# Nanobody variants against an ABM domain-containing protein

The target is an ABM domain-containing protein from Enterobacterales.

Target sequence: MITVIAEIKVRSGHLDEIVKRFQALQAEVLAEEGCYQYAPLTDTLPAIEPQTLAPDTIFMLERWGSHAHLDAHLKTAHMVRHHKETQDQVESVTLRILTDRSAISTQK

Starting nanobody (VHH), numbered sequentially along the chain: QVQLVESGGGMVQPGGSLRLSCAASGFTRYPYDMAWVRRAPGKGPEWVSTISTTGSSKYYADSVKGRFTISRDNAKNTLYLQMNSLKPEDTALYYCARGVATFDPKSWEDLEYWGQGTQVTVSS

Predicted starting complex, target first:
């Protein structure tokens, strides 16, 4: 089980469009083998200390059974199509692939 | 600007080893697979090896299996090819390349970005 945080910076004026694309994609991704979570997140406002804001940025919160499940996800027809269709609106993508170090299991 | 710069080539005797490196820069959009492709004198491109985005899947041409090892360091945006037990037929210009995840991992035809290559010469 791995947790992925994908920081997706989009061109100004395109945030809502790209959010809607992830919302439309979400059911297909959740049906993939080894997908336990796939959620588009944006900053919550108003900001509080010590919150760091990332304007025009989507944080994808994901849980995958393994690196192999994540690699397979990136090769699906729906993800390849998504990347091809959004490449002109996405400025950068940064991935963090993380291990849950919790002592108490968090459900769902 | 996407750039791929290979290094680590050279002249080596049969049975020797080399480690190739590929420094990637300007890749800011989507996760990607990476590959090594070689071109021997007077021949077309030949796929050598592919590594998945996370590094968990690695693929090799039959001619190099057991002798070559592909790896990547995503924190440094660097791809590697460890080449052991080198043969004269491994003599080629070795290219680092990047493609999208739907390409055939055993094919060079869908690779979008290519380096300039680094020469490997295996001779007595």
């Amino acid at each position: 089980m791995i947790t992925v945080i994908a920081e997706i910076k989009v061109r100004s004026g395109h945030l809502d469009e790209i959010v809607k694309r992830f919302q439309a994609l979400q059911a297909e991704v959740l049906a993939e083998e080894g997908c336990y979570q796939y959620a588009p997140l944006t900053d919550t406002l108003p900001a509080i200390e010590p919150q760091t804001l990332a304007p025009d940025t989507i944080f994808m919160l994901e849980r995958w059974g393994s690196h192999a499940h994540l690699d397979a996800h990136l090769k699906t027809a729906h993800m390849v199509r998504h990347h091809k269709e959004t490449q002109d609106q996405v400025e950068s993508v940064t991935l963090r692939i993380l291990t849950d170090r919790s002592a108490i299991s968090t459900q769902k | 600007q996407v750039q791929l710069v290979e290094s680590g080539g050279g002249m080596v005797q049969p049975g020797g080893s080399l480690r190739l490196s590929c420094a990637a820069s300007g890749f800011t959009r989507y996760p990607y697979d990476m590959a090594w492709v070689r071109r021997a004198p007077g021949k077309g491109p030949e796929w050598v090896s592919t590594i998945s985005t996370t590094g968990s899947s690695k693929y090799y041409a039959d001619s190099v299996k057991g002798r070559f090892t592909i790896s990547r360091d995503n924190a440094k945006n660097t791809l590697y090819l460890q080449m052991n037990s080198l043969k004269p037929e491994d003599t080629a210009l070795y290219y680092c390349a990047r493609g999208v995840a739907t390409f055939d991992p055993k094919s060079w035809e869908d690779l979008e970005y290519w380096g300039q290559g680094t020469q490997v010469t295996v001779s007595s």

All structures and changes in binding described here are computed predictions, not measurements.

## Variant 1: S52Y/T54N

The binder takes two swaps in CDR2, S52Y/T54N, and the predicted outcome is a decline in binding. In the parent sequence, S52 and T54 both hydrogen-bond to target D71, and T54 also rests against target H67 and L70. The variant cannot be placed reliably. Small hydroxyl side chains probably fit this helix better than larger ones, though neither swap is tested alone.

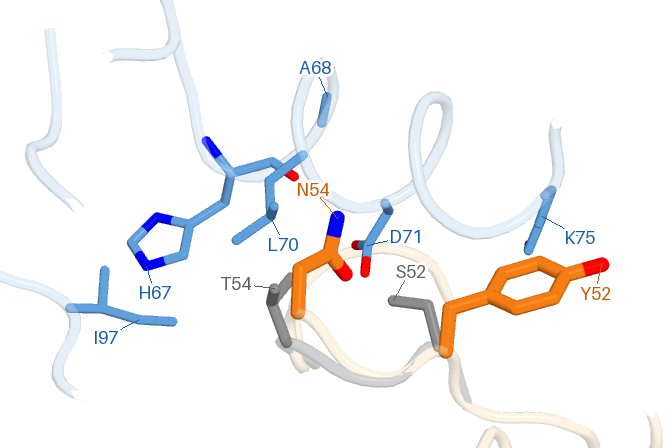
S52Y/T54N laid onto the parent's pose, with old side chains gray, new ones orange and target residues, including H67, L70 and D71, blue. Throughout, dashed lines are the polar contacts of just the one model drawn; a bond that most other predictions lack is treated as absent in the text.

## Variant 2: S52T/S56D

After S52T/S56D, the modelled interface is plausibly less stable. Both CDR2 serines originally hydrogen-bond to target D71, and no dependable pose emerges for their replacements. Aspartate may be repelled by D71, or the branched threonine may crowd it.

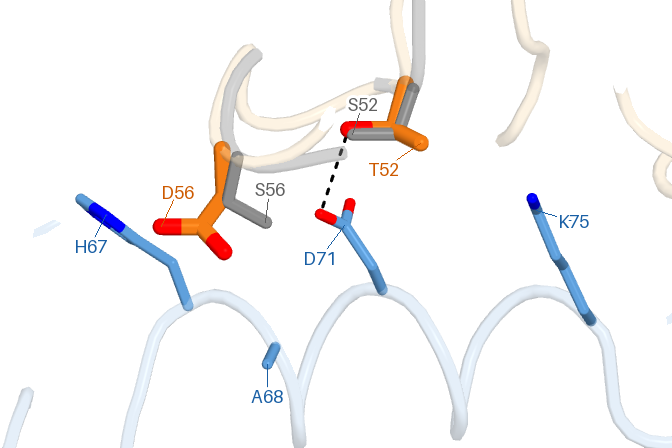
S52T/S56D beside target H67, A68, D71 and K75.

## Variant 3: R29H/Y30W

Introduced into CDR1, R29H/Y30W compromises predicted affinity. The parent's R29 hydrogen-bonds to the backbone of target Q87, while Y30 lies among target H83, Q87, V90 and V93 and bonds to T86. Tryptophan is bulkier and lacks the tyrosine hydroxyl, which could matter, but the variant's position is too uncertain to show what goes wrong.

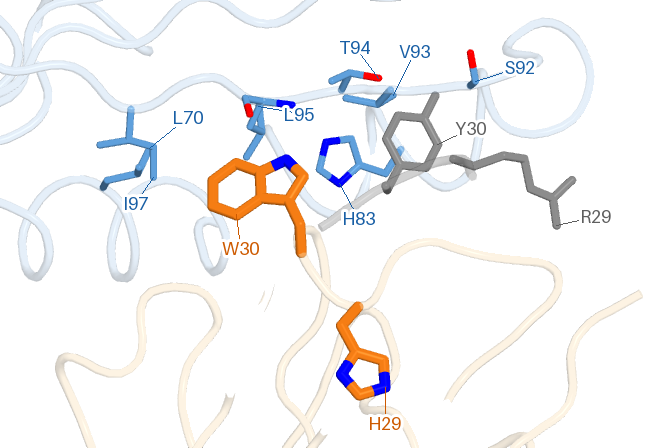
R29H/Y30W laid onto the parent's pose, near target H83, S92, V93 and L95.

## Variant 4: S56A

Predicted binding by the S56A variant resembles that of the parent sequence. This CDR2 position gives up a hydrogen bond to target D71, and the alanine settles against target H67 and A68. Either the bond is worth little or the new packing offsets it. The swap is not kept.

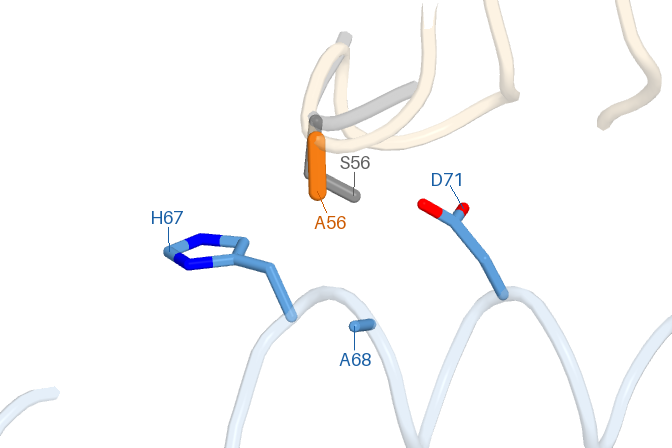
S56A with target H67, A68 and D71.

## Variant 5: R29L

For R29L, computed affinity is essentially unaltered. Arginine's contacts with target Q87 and V90 disappear, and leucine finds no lasting partner. The binder shifts: T28 trades its backbone hydrogen bond with target V93 for packing, and Y30 moves from target H83 and T86 to L74 and L95. These nonpolar contacts may make up for the losses. The parent sequence keeps R29.

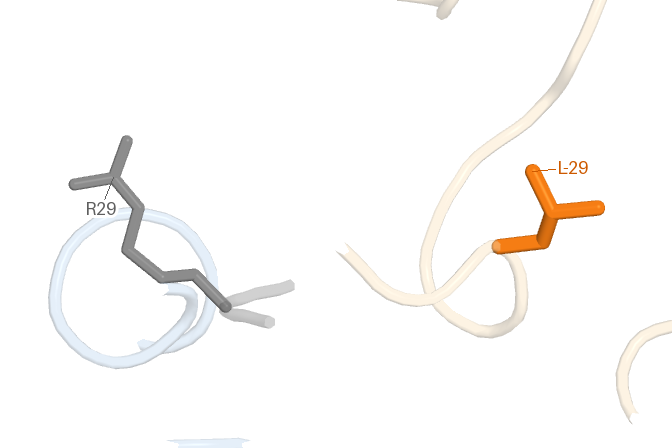
R29L with the old binder laid onto the new pose, and no target residue near enough to draw.

## Variant 6: T28Y/Y30R

The T28Y/Y30R variant shows reduced binding in the prediction. In the parent sequence, T28 holds CDR1 to the target strand through the backbone of E91 and V93, and Y30 covers target V90 and V93. No trustworthy pose is found for the variant. Charged arginine seems a poor partner for those valines, although the added bulk at binder position 28 could also be responsible.

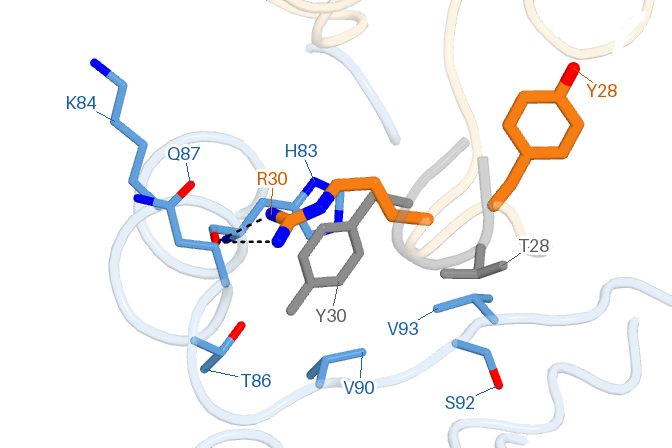
T28Y/Y30R near target H83, Q87, V90, S92 and V93.

## Variant 7: T53F

A single swap is made in CDR2, T53F, and the predicted outcome is an improvement. Threonine touches only target L74, whereas phenylalanine spans L74 on the helix and L95 on the strand. Burying these leucines under an aromatic ring probably outweighs the loss of the backbone hydrogen bond between binder T28 and target V93. T53F joins the parent sequence.

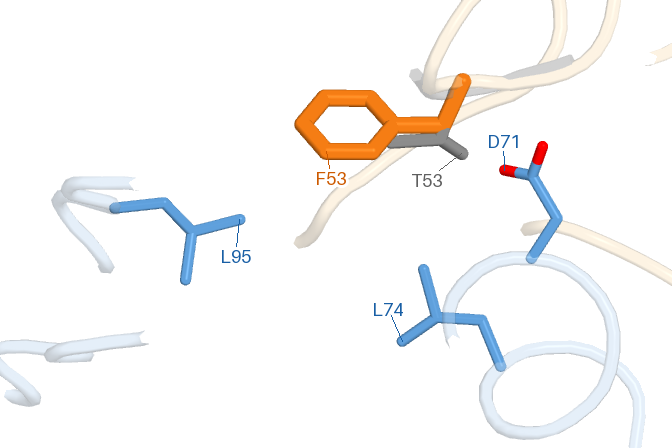
T53F with target D71, L74 and L95.

## Variant 8: P31V/P105W

With P31V/P105W, the computed interface is plausibly less stable than the parent's. P31 in CDR1 sits against target L74, while P105 in CDR3 has no consistent contact at this stage. Both swaps remove a proline and may disturb loop shape, but the variant has no well-defined placement against which to check that idea.

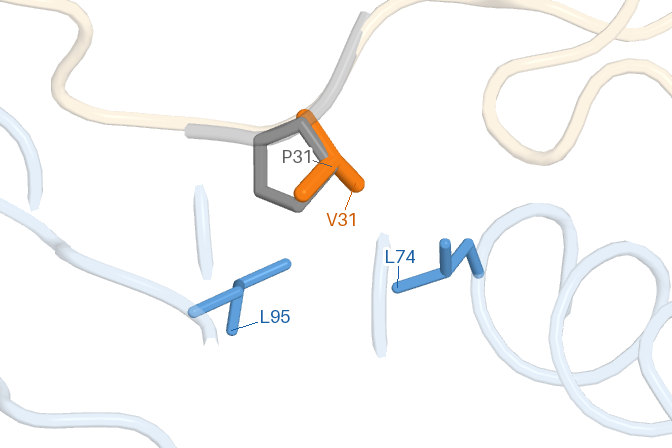
P31V with target L74 and L95.

## Variant 9: S56R

Placed in the binder, S56R lowers expected affinity. The parent's serine lies against target H67 and hydrogen-bonds to D71, and where the variant sits is unclear. Arginine might seem a natural partner for aspartate, but alanine's earlier tolerance suggests that small size matters more here than opposite charge.

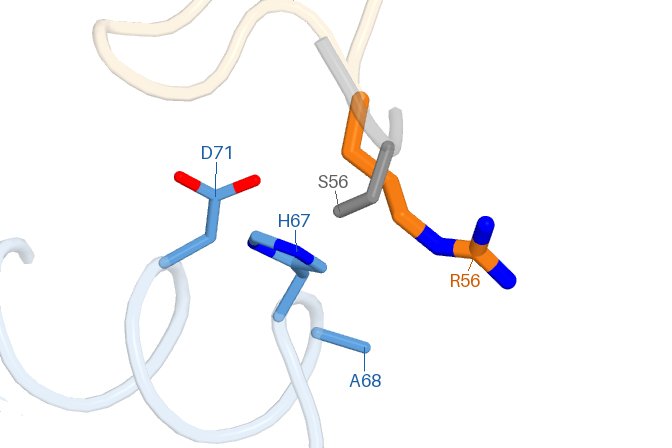
S56R beside target H67, A68 and D71.

## Variant 10: T102W

Modelled binding by the T102W variant far surpasses that of the parent sequence. This CDR3 threonine only grazes target K75, while tryptophan reaches target H83 and V93. Its broad ring probably fills space between helix and strand that threonine cannot.

CDR1 rearranges too. Binder Y30 leaves target H83 and T86 and hydrogen-bonds to the backbone of V90 and E91. Binder R29 exchanges its bond to target Q87 for a backbone pairing with V93. Both the ring and this new hold on the strand may contribute, and T102W is carried forward.

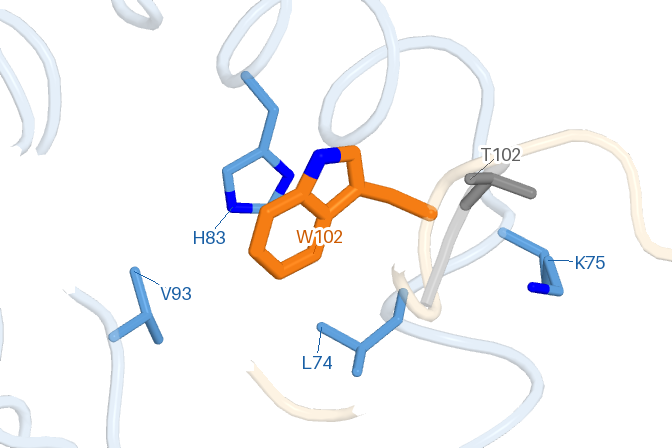
T102W with the old binder laid onto the new pose, near target L74, K75, H83 and V93.

## Variant 11: R29Q/F103I

For R29Q/F103I, predicted affinity is severely compromised. The parent's R29 hydrogen-bonds to the backbone of target E91 and V93, whereas glutamine merely skims that strand. Binder Y30 also loses its bond to target V90 and its packing against E91. In CDR3, I103 retains the backbone bond that F103 makes to target K75. The contacts point toward a loosened CDR1, without isolating either swap.

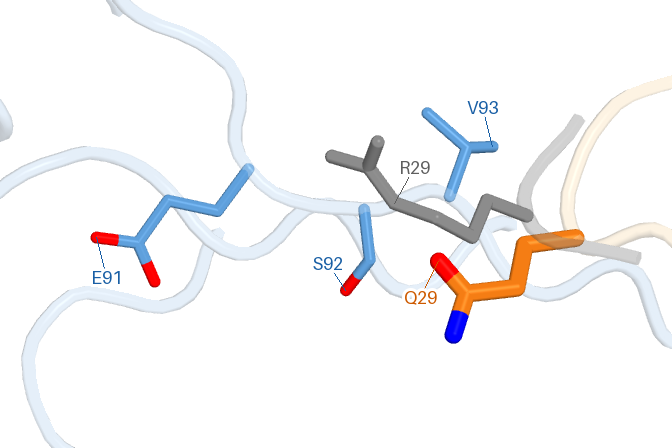
R29Q alongside target E91, S92 and V93.

## Variant 12: S57T/F103V

The S57T/F103V variant shows improved binding in the model. T57 in CDR2 keeps serine's packing and its backbone and side-chain hydrogen bonds to target D71, and V103 keeps the backbone bond to target K75. The new contact is elsewhere, between binder A101 and target L74. CDR3 may seat more closely, but the contacts do not reveal which swap helps. Both enter the parent sequence.

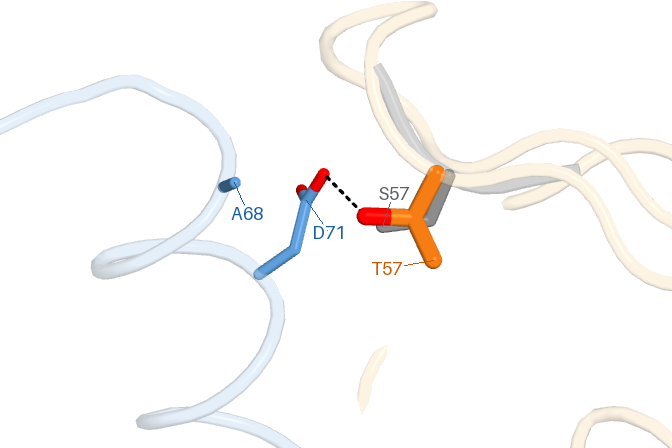
S57T with target A68 and D71.

## Variant 13: R29K

The binder receives R29K, and the computed outcome is a decline in binding. Lysine preserves the charge and the backbone pairing with target V93, but leans on target E91 instead of S92. Binder Y30 loses its hydrogen bonds to the backbone of target V90 and E91, along with its packing against E91. New contacts from Y30 to target V90 and from P31 to target L95 apparently do not compensate. Given the earlier neutral R29L, arginine may matter mainly in the CDR1 arrangement that follows T102W.

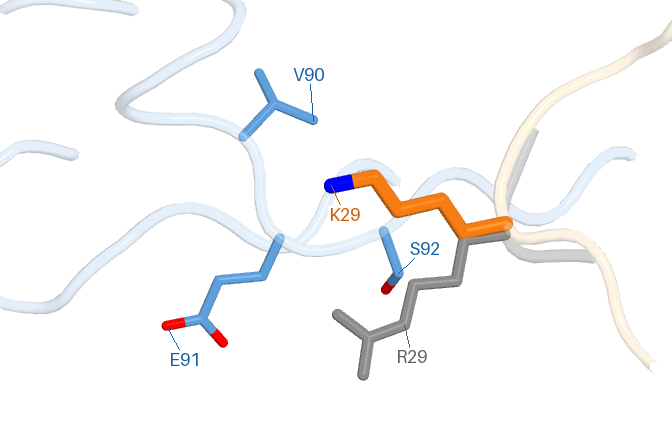
R29K beside target V90, E91 and S92.

## Variant 14: S56R

When S56R is made in the current parent sequence, the modelled interface is plausibly much less stable. Serine rests against target H67, but arginine holds no stable contact and the binder shifts. In CDR1, F27 and R29 now meet target Q87, and Y30 meets H83. Meanwhile R29 leaves target S92, and Y30 loses its bonds to the V90 and E91 backbone. A long side chain at position 56 again appears hard to accommodate, with effects that reach another loop.

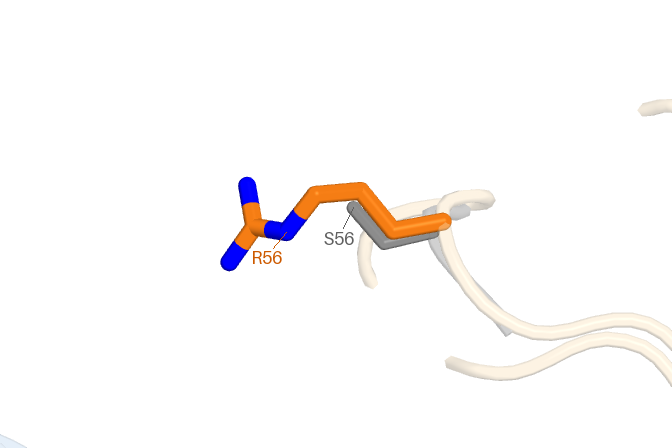
S56R with the old binder laid onto the new pose, and no target residue within drawing distance.

## Variant 15: Y59N

Introduced into CDR2, Y59N weakens predicted affinity. Tyrosine only brushes target K75, and asparagine makes no sustained contact. Binder P105, which by now lies against K75, loses that contact as well. The tyrosine may help organize the binder around this lysine despite touching it so lightly.

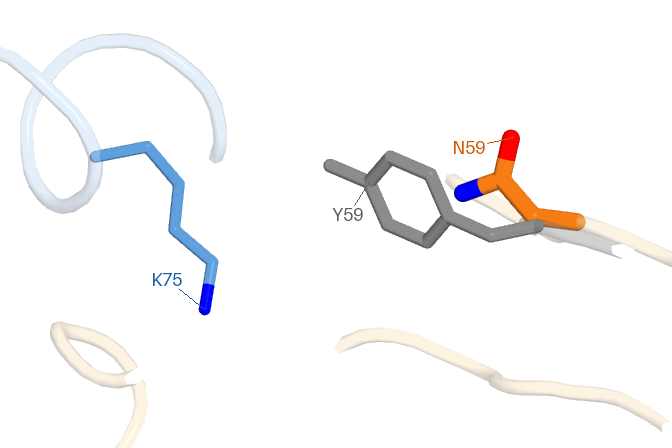
Y59N with target K75.

## Variant 16: Y59L

Expected binding by the Y59L variant trails that of the parent sequence. Leucine also loses the light touch on target K75, and binder R29 comes away from target S92. Since neither a polar nor an aliphatic replacement matches tyrosine, its ring or its reach may matter, though these small contact changes do not fully explain the result.

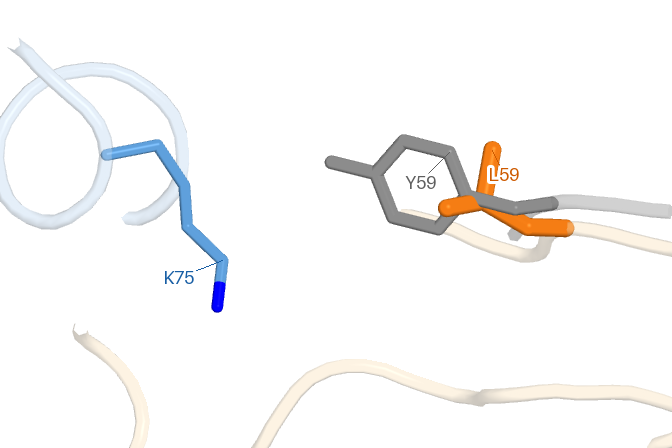
Y59L with target K75.

## Variant 17: F53R/A101V

For F53R/A101V, computed affinity is heavily compromised. The parent's F53 nestles among target L70, L74 and L95, while A101 touches L74 and bonds to K75 through its backbone. The variant yields no credible pose. Putting a charge among leucines is probably costly, and valine may also crowd the close approach of CDR3.

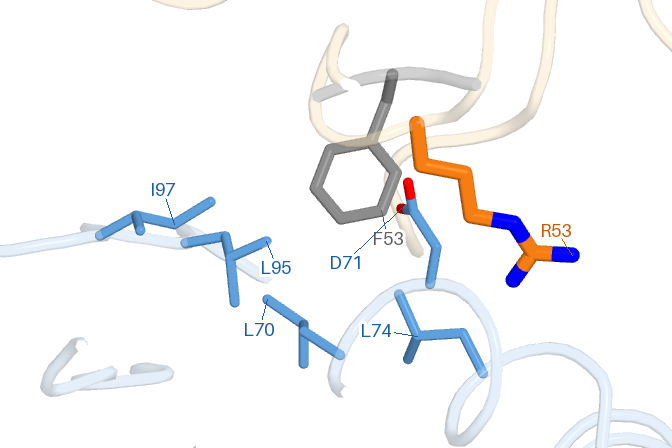
F53R near target L70, L74, L95 and I97.

## Variant 18: S52E/V100A

The S52E/V100A variant shows greatly reduced predicted binding. Glutamate forms a salt bridge with target K75, but replaces serine's hydrogen bond to target D71 with a close meeting of negative charges. In CDR3, A100 loses valine's faint contact with K75. Binder P31 gains packing against target L74 and L95 and T54 gains a backbone bond to D71, while Y30 lets go of target E91. Repulsion from D71 plausibly outweighs the gains, although V100A may share the cost.

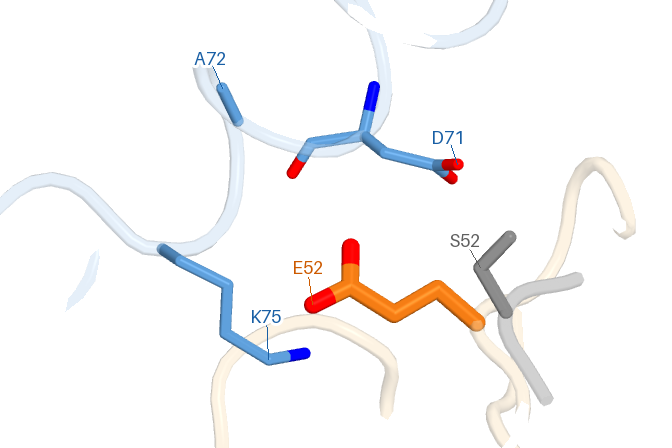
S52E beside target D71, A72 and K75.

## Final sequence: T53F/S57T/T102W/F103V

The best design of the series is variant 12, which carries T53F/S57T/T102W/F103V. It is predicted to bind far better than the starting nanobody, and its interface is modelled with confidence.

Final sequence: QVQLVESGGGMVQPGGSLRLSCAASGFTRYPYDMAWVRRAPGKGPEWVSTISFTGSTKYYADSVKGRFTISRDNAKNTLYLQMNSLKPEDTALYYCARGVAWVDPKSWEDLEYWGQGTQVTVSS

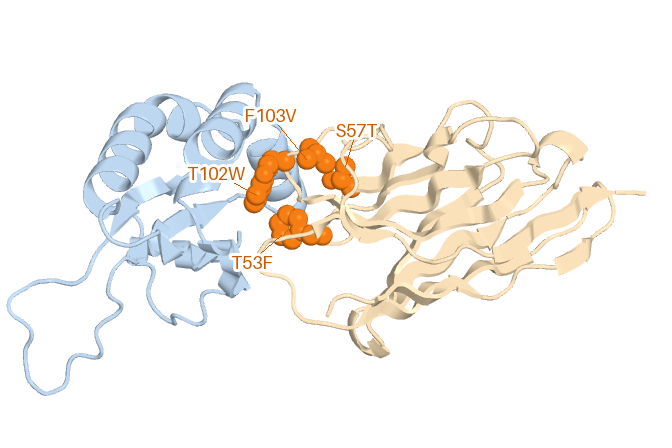
The whole final complex, with the target pale blue, the binder pale orange and side chains that differ from the start as orange spheres.

## What the predictions favor against this target

The predictions favor large aromatic side chains where the target's helices meet its strand. Binder F53 covers target L70, L74 and L95, and W102 lies against target H83 and V93. Each improves predicted binding as a single swap, W102 by a large margin.

Around target D71, they favor small hydroxyl residues that can hydrogen-bond to the carboxylate: binder S52, T54 and T57. Position 56 appears to need a small side chain, with alanine comparable to serine in the starting design.

Along target V90 to V93, the preferred CDR1 has R29 pairing backbone to backbone, Y30 bonding to the target's main chain, and P31 against V93. Target K75 receives a salt bridge from binder D33, which is never varied, backbone bonds from A101 and V103, and packing from P105. Nearby, binder Y59 is worth keeping despite its slight contact.

The clearest swaps to avoid are arginine at 56, asparagine or leucine at 59, and lysine at 29 once W102 is present. Paired swaps also argue, less directly, against acidic or bulky residues beside target D71, charge against the leucine patch, and replacing binder Y30 or the loop prolines.